# A nanobody against a helical surface of peptide chain release factor 1

A helical protein surface that mixes charged, polar and aliphatic side chains poses a problem of chemical matching. A binder must cover the nonpolar patches while supplying partners for the polar groups it strips of water. Here the target was peptide chain release factor 1 from Pseudomonadota, possibly a single domain of it, and the binder was a 126-residue nanobody. All structures and binding effects came from computational modelling, and none was measured.

Target sequence: MKVTDFLYNYKKALNTRIEDISISLTSGNASDMEAYKAMVGEIQGLTYALEQLSTLLEKVDNDANST

Starting nanobody: EVQLQASGGGLVQAGGSLRLSCAASGRTYDIYVMAWFRQAPGKEREFVTAIALDSGRTSYTDSVKGRFTISRDNAKNTVYLEMNSLKPEDTAVYYCATSDTASALINPSGKGFLYWGQGTQVTVSS

Predicted structure:
């Protein structure tokens, strides 16, 4: 498995989790404000992780092109 | 490295219908969300609708709910925008865009979209 394939698969896993949380929120599964804020916080953290992975993917792509 | 080709715009009378297409090529497996934005003359570009390609989950701005429908054909890496009951205020250049994050579906803004098409003009006469 190439590093770029690994990074794309990891990004897909994180995106799937974001959608699952979003579906749970819109289905009324947050029992109180604390549960709601925890779900929003998880989405925000996953989004930040995706931004970091996108940066790493750009660096890996650039290194591959320079050889 | 995603190229986006938007087509299907034109001139139509109020109450009419149009169907827009956006075909993606290049590194398409990194696309998670495809969306339509529009920009009327002298106004800021605004979100219209989006779809997550894997789940089919959609989002619409309030002003188009019930009139516009986004759909996908993953085999062709293409999304469609069916526009019905068109109004003069729908007149704009319609841009398709892509994002690699599901957050673009939940809280859509231009900042979350990496690749943009050239746009297609939609003109609705009164």
């Amino acid at each position: 498995m190439k590093v770029t394939d690994f990074l794309y698969n990891y990004k897909k896993a994180l995106n799937t989790r974001i959608e699952d949380i979003s579906i749970s929120l819109t289905s009324g599964n947050a029992s109180d404000m604390e549960a709601y804020k925890a779900m929003v916080g998880e989405i925000q953290g996953l989004t930040y992780a995706l931004e970091q992975l996108s940066t790493l993917l750009e660096k890996v792509d650039n290194d591959a092109n320079s050889t | 490295e995603v190229q986006l080709q938007a087509s299907g715009g034109g001139l139509v009378q109020a109450g009419g219908s149009l169907r827009l297409s956006c075909a993606a090529s290049g590194r398409t497996y990194d696309i998670y969300v495809m969306a339509w934005f529009r920009q009327a003359p002298g106004k800021e570009r605004e979100f219209v609708t989006a779809i997550a390609l894997d789940s089919g989950r959609t989002s619409y701005t309030d002003s188009v709910k019930g009139r516009f429908t986004i759909s996908r054909d993953n085999a062709k890496n293409t999304v469609y925008l069916e526009m019905n009951s068109l109004k003069p205020e729908d007149t704009a250049v319609y841009y398709c865009a892509t994002s690699d994050t599901a957050s673009a579906l939940i809280n859509p803004s231009g900042k979350g979209f990496l690749y943009w098409g050239q746009g297609t003009q939609v003109t609705v006469s009164s």

Residues were numbered sequentially along each chain, without an antibody numbering scheme. Every mutation was made in the nanobody, and each design was compared with the best obtained up to that point, called the working design.

## Contacts around the target's lysines

The first design combined R57Q in CDR2 with D100L in CDR3. R57 had rested against target I23, while D100 had packed against and formed a salt bridge with target K11, besides hydrogen bonding to S54 and, through the backbone, to N15. The predicted binding outcome, set against the starting nanobody, was a wash, and the pair was not kept. Q57 only grazed target E19 and I23. L100 retained the backbone bond and lay against target L50 and E51, so new packing may have offset the lost polar contacts.

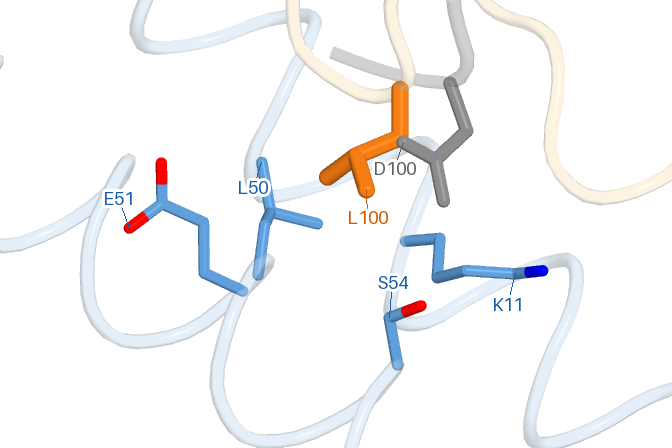
D100L beside target K11, L50, E51 and S54, with the old side chain in gray, the new one in orange and target residues in blue. Each close-up shows one of several predicted models, with close polar atoms joined by dashes; a bond that most other predictions lack is treated as absent in the text.

D54F and R57V altered CDR2, where D54 had formed a salt bridge with target K12 and R57 had touched I23. Relative to the working design, the pair was predicted to disfavor complex formation. No reliable pose emerged. Phenylalanine cannot pair with a lysine's charge as aspartate does, which offered one explanation, although the valine may also have contributed.

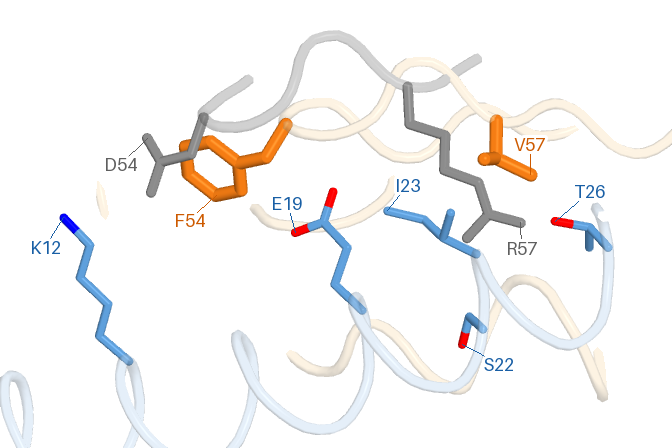
R57V and D54F with target K12, E19, S22, I23 and T26.

D30G in CDR1 and D100Y in CDR3 replaced both aspartates that paired with target K11; D30 had also packed against target Y8. This variant was expected to lose affinity, and its placement was uncertain. Since D100 had been replaced once without a net penalty, the cause may have been the removal of both acidic partners, the bulk of tyrosine or the flexibility of glycine.

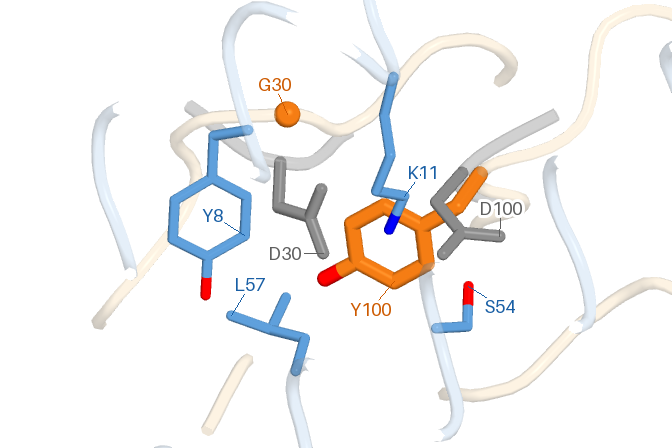
D100Y and D30G laid onto the earlier design's pose, with target Y8, K11, S54 and L57.

## Side chains near target E19

A52T enlarged a CDR2 alanine that had made only glancing contact with target E19. The computed outcome was neither a gain nor a loss, and the mutation was not adopted. The threonine could not be placed with confidence, so no new interaction could be assigned to it.

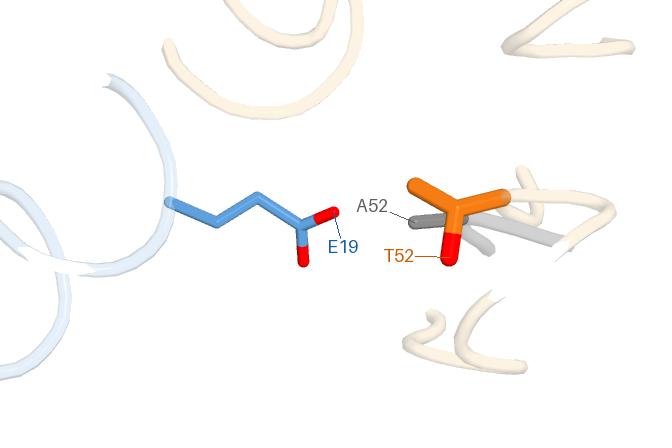
A52T beside target E19.

A52P put proline at the same peripheral position. In the model, it seemed to leave complex formation essentially unaffected, and alanine was retained. The pose was again uncertain, but the two results suggested that position 52 contributed little and tolerated compact replacements.

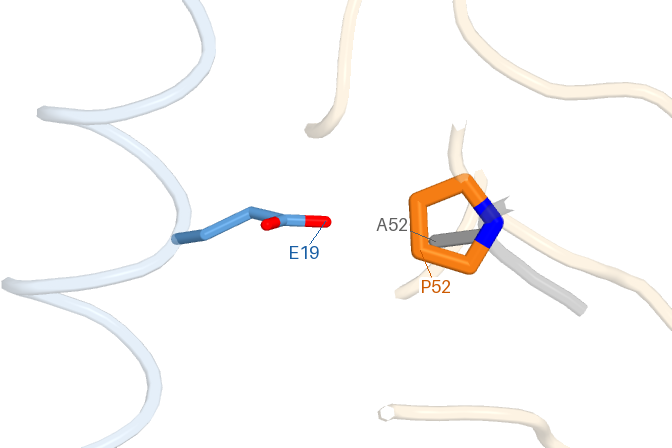
A52P beside target E19.

D30F and Y32K changed CDR1. D30 had contacted target Y8 and K11, and Y32 had lain against N15 and E19, hydrogen bonding to the latter. The variant was predicted to lose affinity, and it gave no dependable structure. Removing an acid and adding a lysine near target K11 and K12 could have introduced repulsion, but the two effects were not separated.

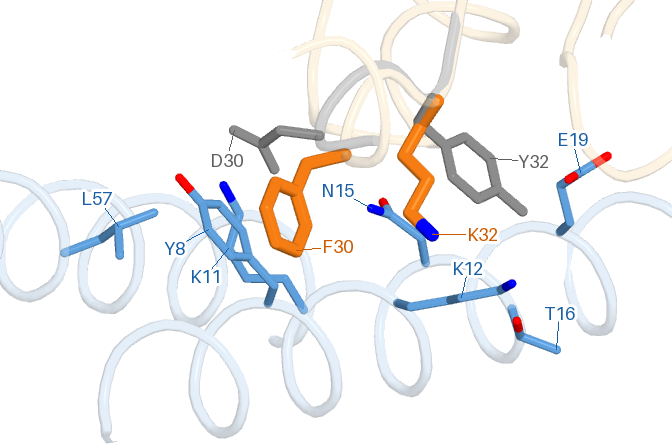
D30F and Y32K laid onto the earlier design's pose, with target Y8, K11, K12, N15, T16, E19 and L57.

## The CDR1 edge and the center of CDR3

Y29R replaced a CDR1 tyrosine that had packed against target Y8. The predicted outcome was a gain, and this became the working design. R29 preserved the contact with Y8 and added a salt bridge to target D5. Nearby, binder D30 exchanged its Y8 packing and K11 salt bridge for a hydrogen bond to Y8. Arginine probably suited this edge because its long side chain could lie along an aromatic ring while delivering a positive charge to the acid beyond.

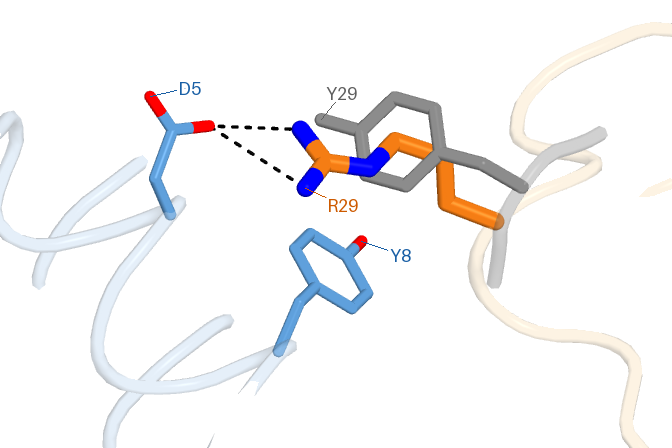
Y29R with target D5 and Y8.

T101F and A102Q enlarged adjacent CDR3 residues. T101 had touched target L50, while A102 had packed against N15 and I18 and made a backbone hydrogen bond to N15. Relative to the working design, the pair was predicted to disfavor complex formation strongly. No trustworthy pose was obtained. Crowding where the loop approached the helix was plausible, though this design alone could not show which position was responsible.

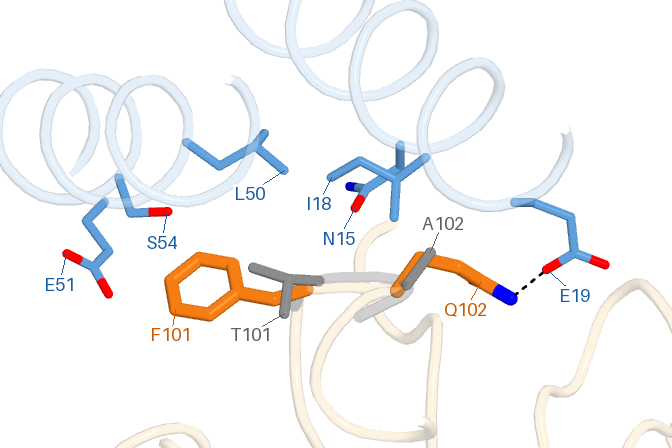
A102Q and T101F with target N15, I18, E19, L50, E51 and S54.

R29T and D100R came next. R29 had engaged target D5 and Y8, and D100 had bonded to K11, N15 and S54. The variant was expected to lose much of its affinity, and its binding geometry remained unresolved. Threonine could not reproduce the salt bridge to D5, and arginine at position 100 would bring a like charge toward K11; either could have mattered.

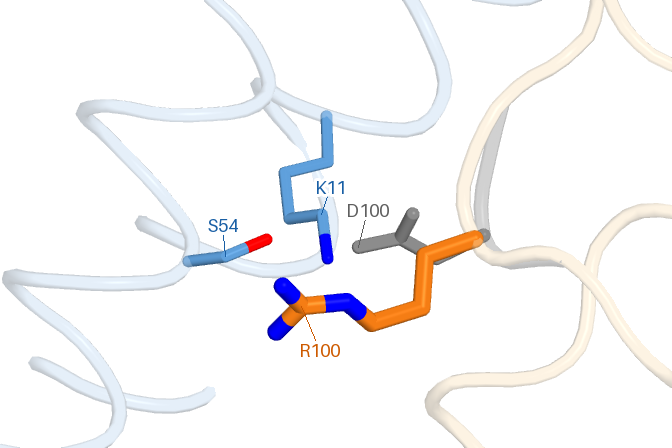
D100R laid onto the earlier design's pose, with target K11 and S54.

T101W alone replaced the threonine that touched target L50. The computed outcome was a wash, so the working design stood. W101 packed against target L50 and E51, and salt bridges appeared from binder D30 to target K11 and from binder R57 to target D20. However, the hydrogen bonds to target Y8, S54 and T47 made by D30, D100 and S103 disappeared, perhaps cancelling the benefit. The room for so large a ring cast suspicion on A102Q in the earlier pair.

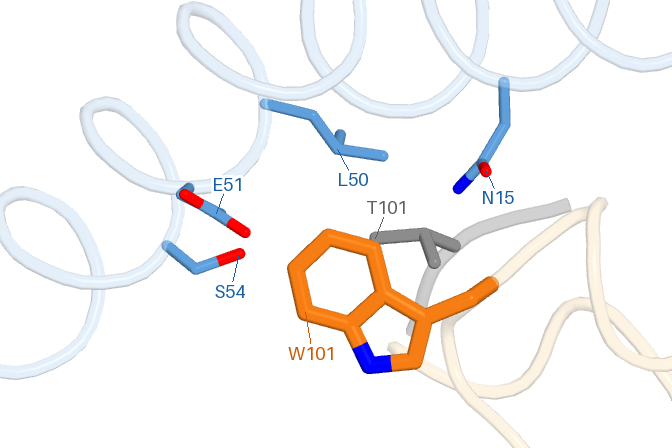
T101W with target N15, L50, E51 and S54.

## Polar groups in CDR1 and CDR2

Y32F and S55N changed two residues that hydrogen bonded to target E19, with Y32 also lying against N15. The pair was predicted to disfavor complex formation relative to the working design. F32 kept the N15 packing but lacked the hydroxyl needed to bond to E19, whereas N55 still bonded to it. The missing hydroxyl was the more visible explanation, although a cost from asparagine could not be excluded.

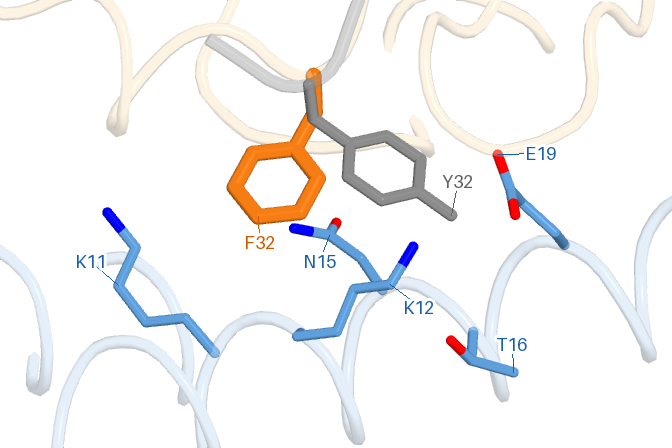
Y32F with target K11, K12, N15, T16 and E19.

R29D reversed the charge of the residue contacting target D5 and Y8, and was accompanied by F113R at a CDR3 position with no consistent target contact. The variant was expected to suffer a large loss of affinity, and it could not be positioned reliably. An aspartate facing D5 would probably be repelled, consistent with the benefit of arginine there. F113R might also have disturbed the loop itself.

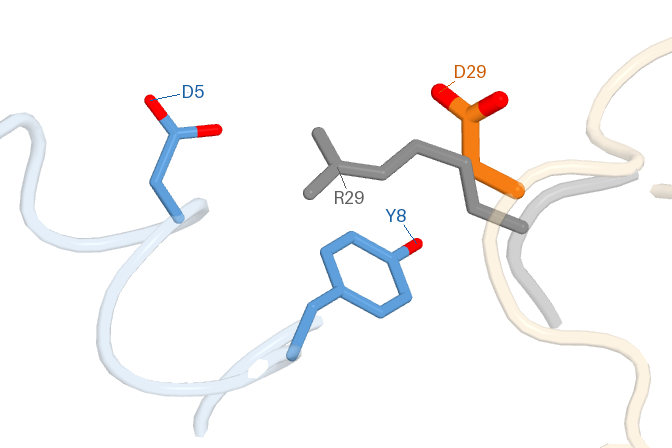
R29D laid onto the earlier design's pose, with target D5 and Y8.

A52H and S55H introduced histidines where alanine had brushed target E19 and serine had hydrogen bonded to it. The predicted outcome was a large loss, without a well-defined pose. Two rings may have been too bulky for this part of CDR2, where threonine and proline had been tolerated at position 52, but neither histidine was tested alone.

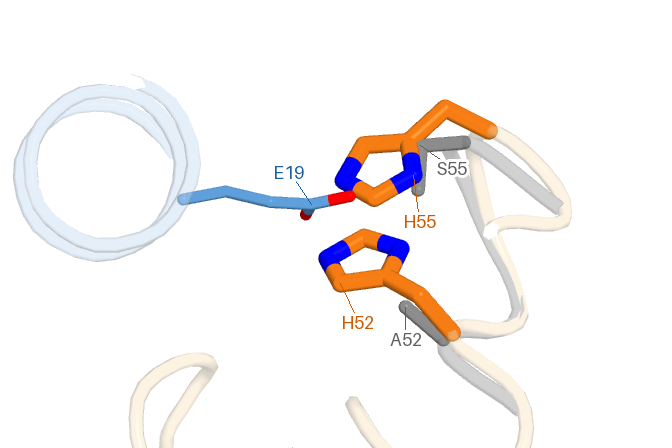
S55H and A52H laid onto the earlier design's pose, with target E19.

## CDR3 between target I18, S22 and T47

S103N and I106N changed a serine that hydrogen bonded to target T47 and an isoleucine that packed against target S22. In the model, the pair strongly favored complex formation, and it joined Y29R in the working design. N103 kept the bond to T47 and added packing against I43, while N106 hydrogen bonded to S22. Amides seemed well matched to these target hydroxyls, although the credit could not be divided between them.

Contacts also shifted elsewhere. Binder R27 gained a salt bridge to target E58, and D30 recovered its Y8 packing and K11 salt bridge. Y32 lost its bond to E19, showing that this particular bond was dispensable, and R57 left I23.

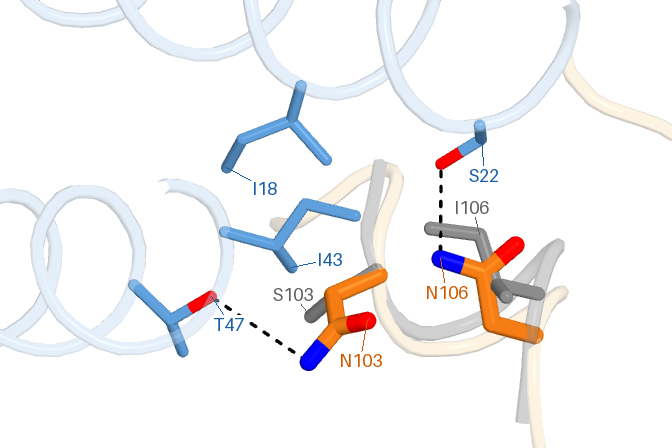
S103N and I106N with target I18, S22, I43 and T47.

D54E lengthened the acid paired with target K12, while A102F enlarged the alanine that lay against target I18 and E19 and bonded through the backbone to N15. The variant was predicted to lose affinity substantially. Yet E54 kept the salt bridge and packed against K12, and F102 retained the alanine's contacts while reaching S22. Binder Y32 lost its packing on K12 and its bond to that residue's backbone, hinting at a displaced interface.

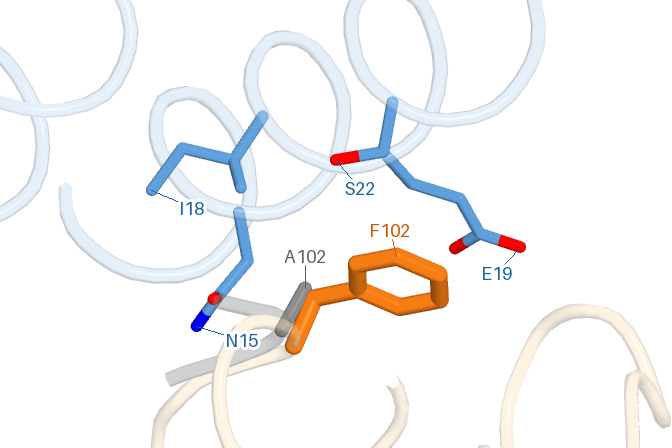
A102F with target N15, I18, E19 and S22.

A102F was then made alone, replacing the same alanine beside target N15, I18 and E19. The computed outcome was again a large loss, so the phenylalanine was sufficient without D54E. F102 reached S22 as before, but binder Y32 again lost its K12 contacts, and D30 no longer packed on Y8. Together with the design containing A102Q, this suggested that a larger side chain here pushed the nanobody out of its preferred seating.

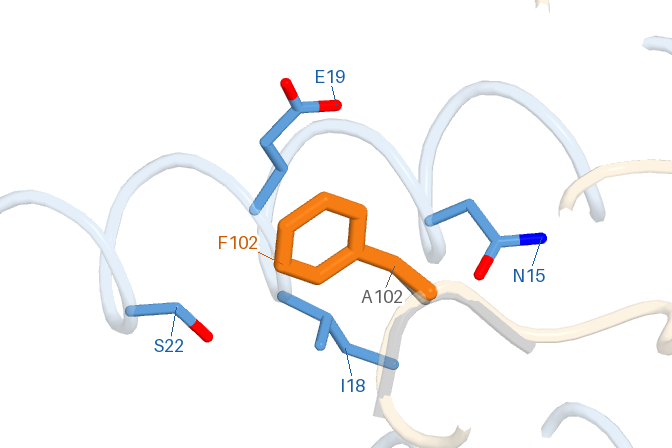
A102F as a single mutation, with target N15, I18, E19 and S22.

N106S shortened the residue that hydrogen bonded to target S22. Relative to the working design, it was predicted to disfavor complex formation, and it was not kept. S106 scarcely reached S22, and binder Y32 shifted from target K12 back to E19. Polarity alone therefore seemed insufficient at position 106, where the reach of asparagine probably mattered.

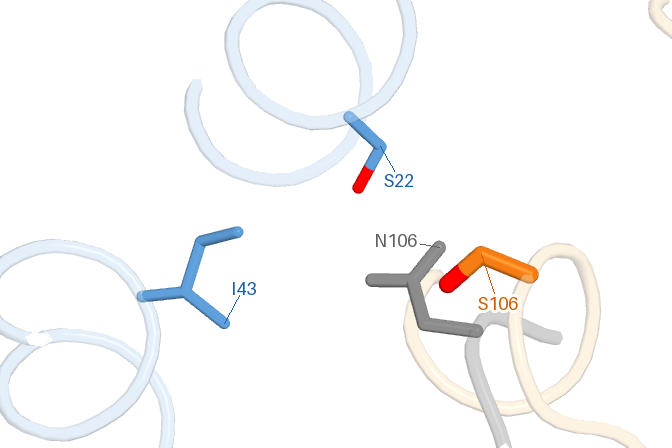
N106S with target S22 and I43.

## Requirements of the site

The best design overall carried Y29R, S103N and I106N. It was predicted to bind far better than the starting nanobody, although confidence in its modelled interface was only moderate.

Final nanobody: EVQLQASGGGLVQAGGSLRLSCAASGRTRDIYVMAWFRQAPGKEREFVTAIALDSGRTSYTDSVKGRFTISRDNAKNTVYLEMNSLKPEDTAVYYCATSDTANALNNPSGKGFLYWGQGTQVTVSS

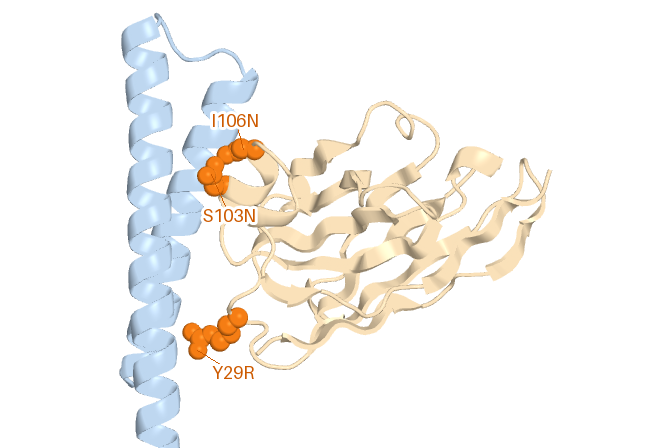
The final complex, with the target in pale blue, the nanobody in pale orange and the side chains that differ from the start as orange spheres.

The predictions favored a largely polar binder with charges matched locally to the target. Arginine at binder position 29 spanned target D5 and Y8, while R27, which was never varied, engaged Y8, E58 and D61. Aspartates at 30 and 100 met target K11, and another at 54 met K12, although leucine at 100 was tolerated alongside R57Q. Tyrosine at 32 lay against target K12 and N15, with S55 and R57 attending E19. In CDR3, the predictions favored alanine at 102, close to target N15 and I18, and asparagines at 103 and 106 to reach target T47, I43 and S22.

The clearest changes to avoid were a bulky residue at 102 and shortening 106 to serine. Paired mutations argued less directly against placing like charges opposite target D5 or K11, removing the acidic partners of the lysines, replacing Y32, or crowding CDR2 with rings. Positions 52 and 101 accepted some substitutions without predicted benefit. Across the site, the models favored side chains that reached a complementary partner without displacing the rest of the interface.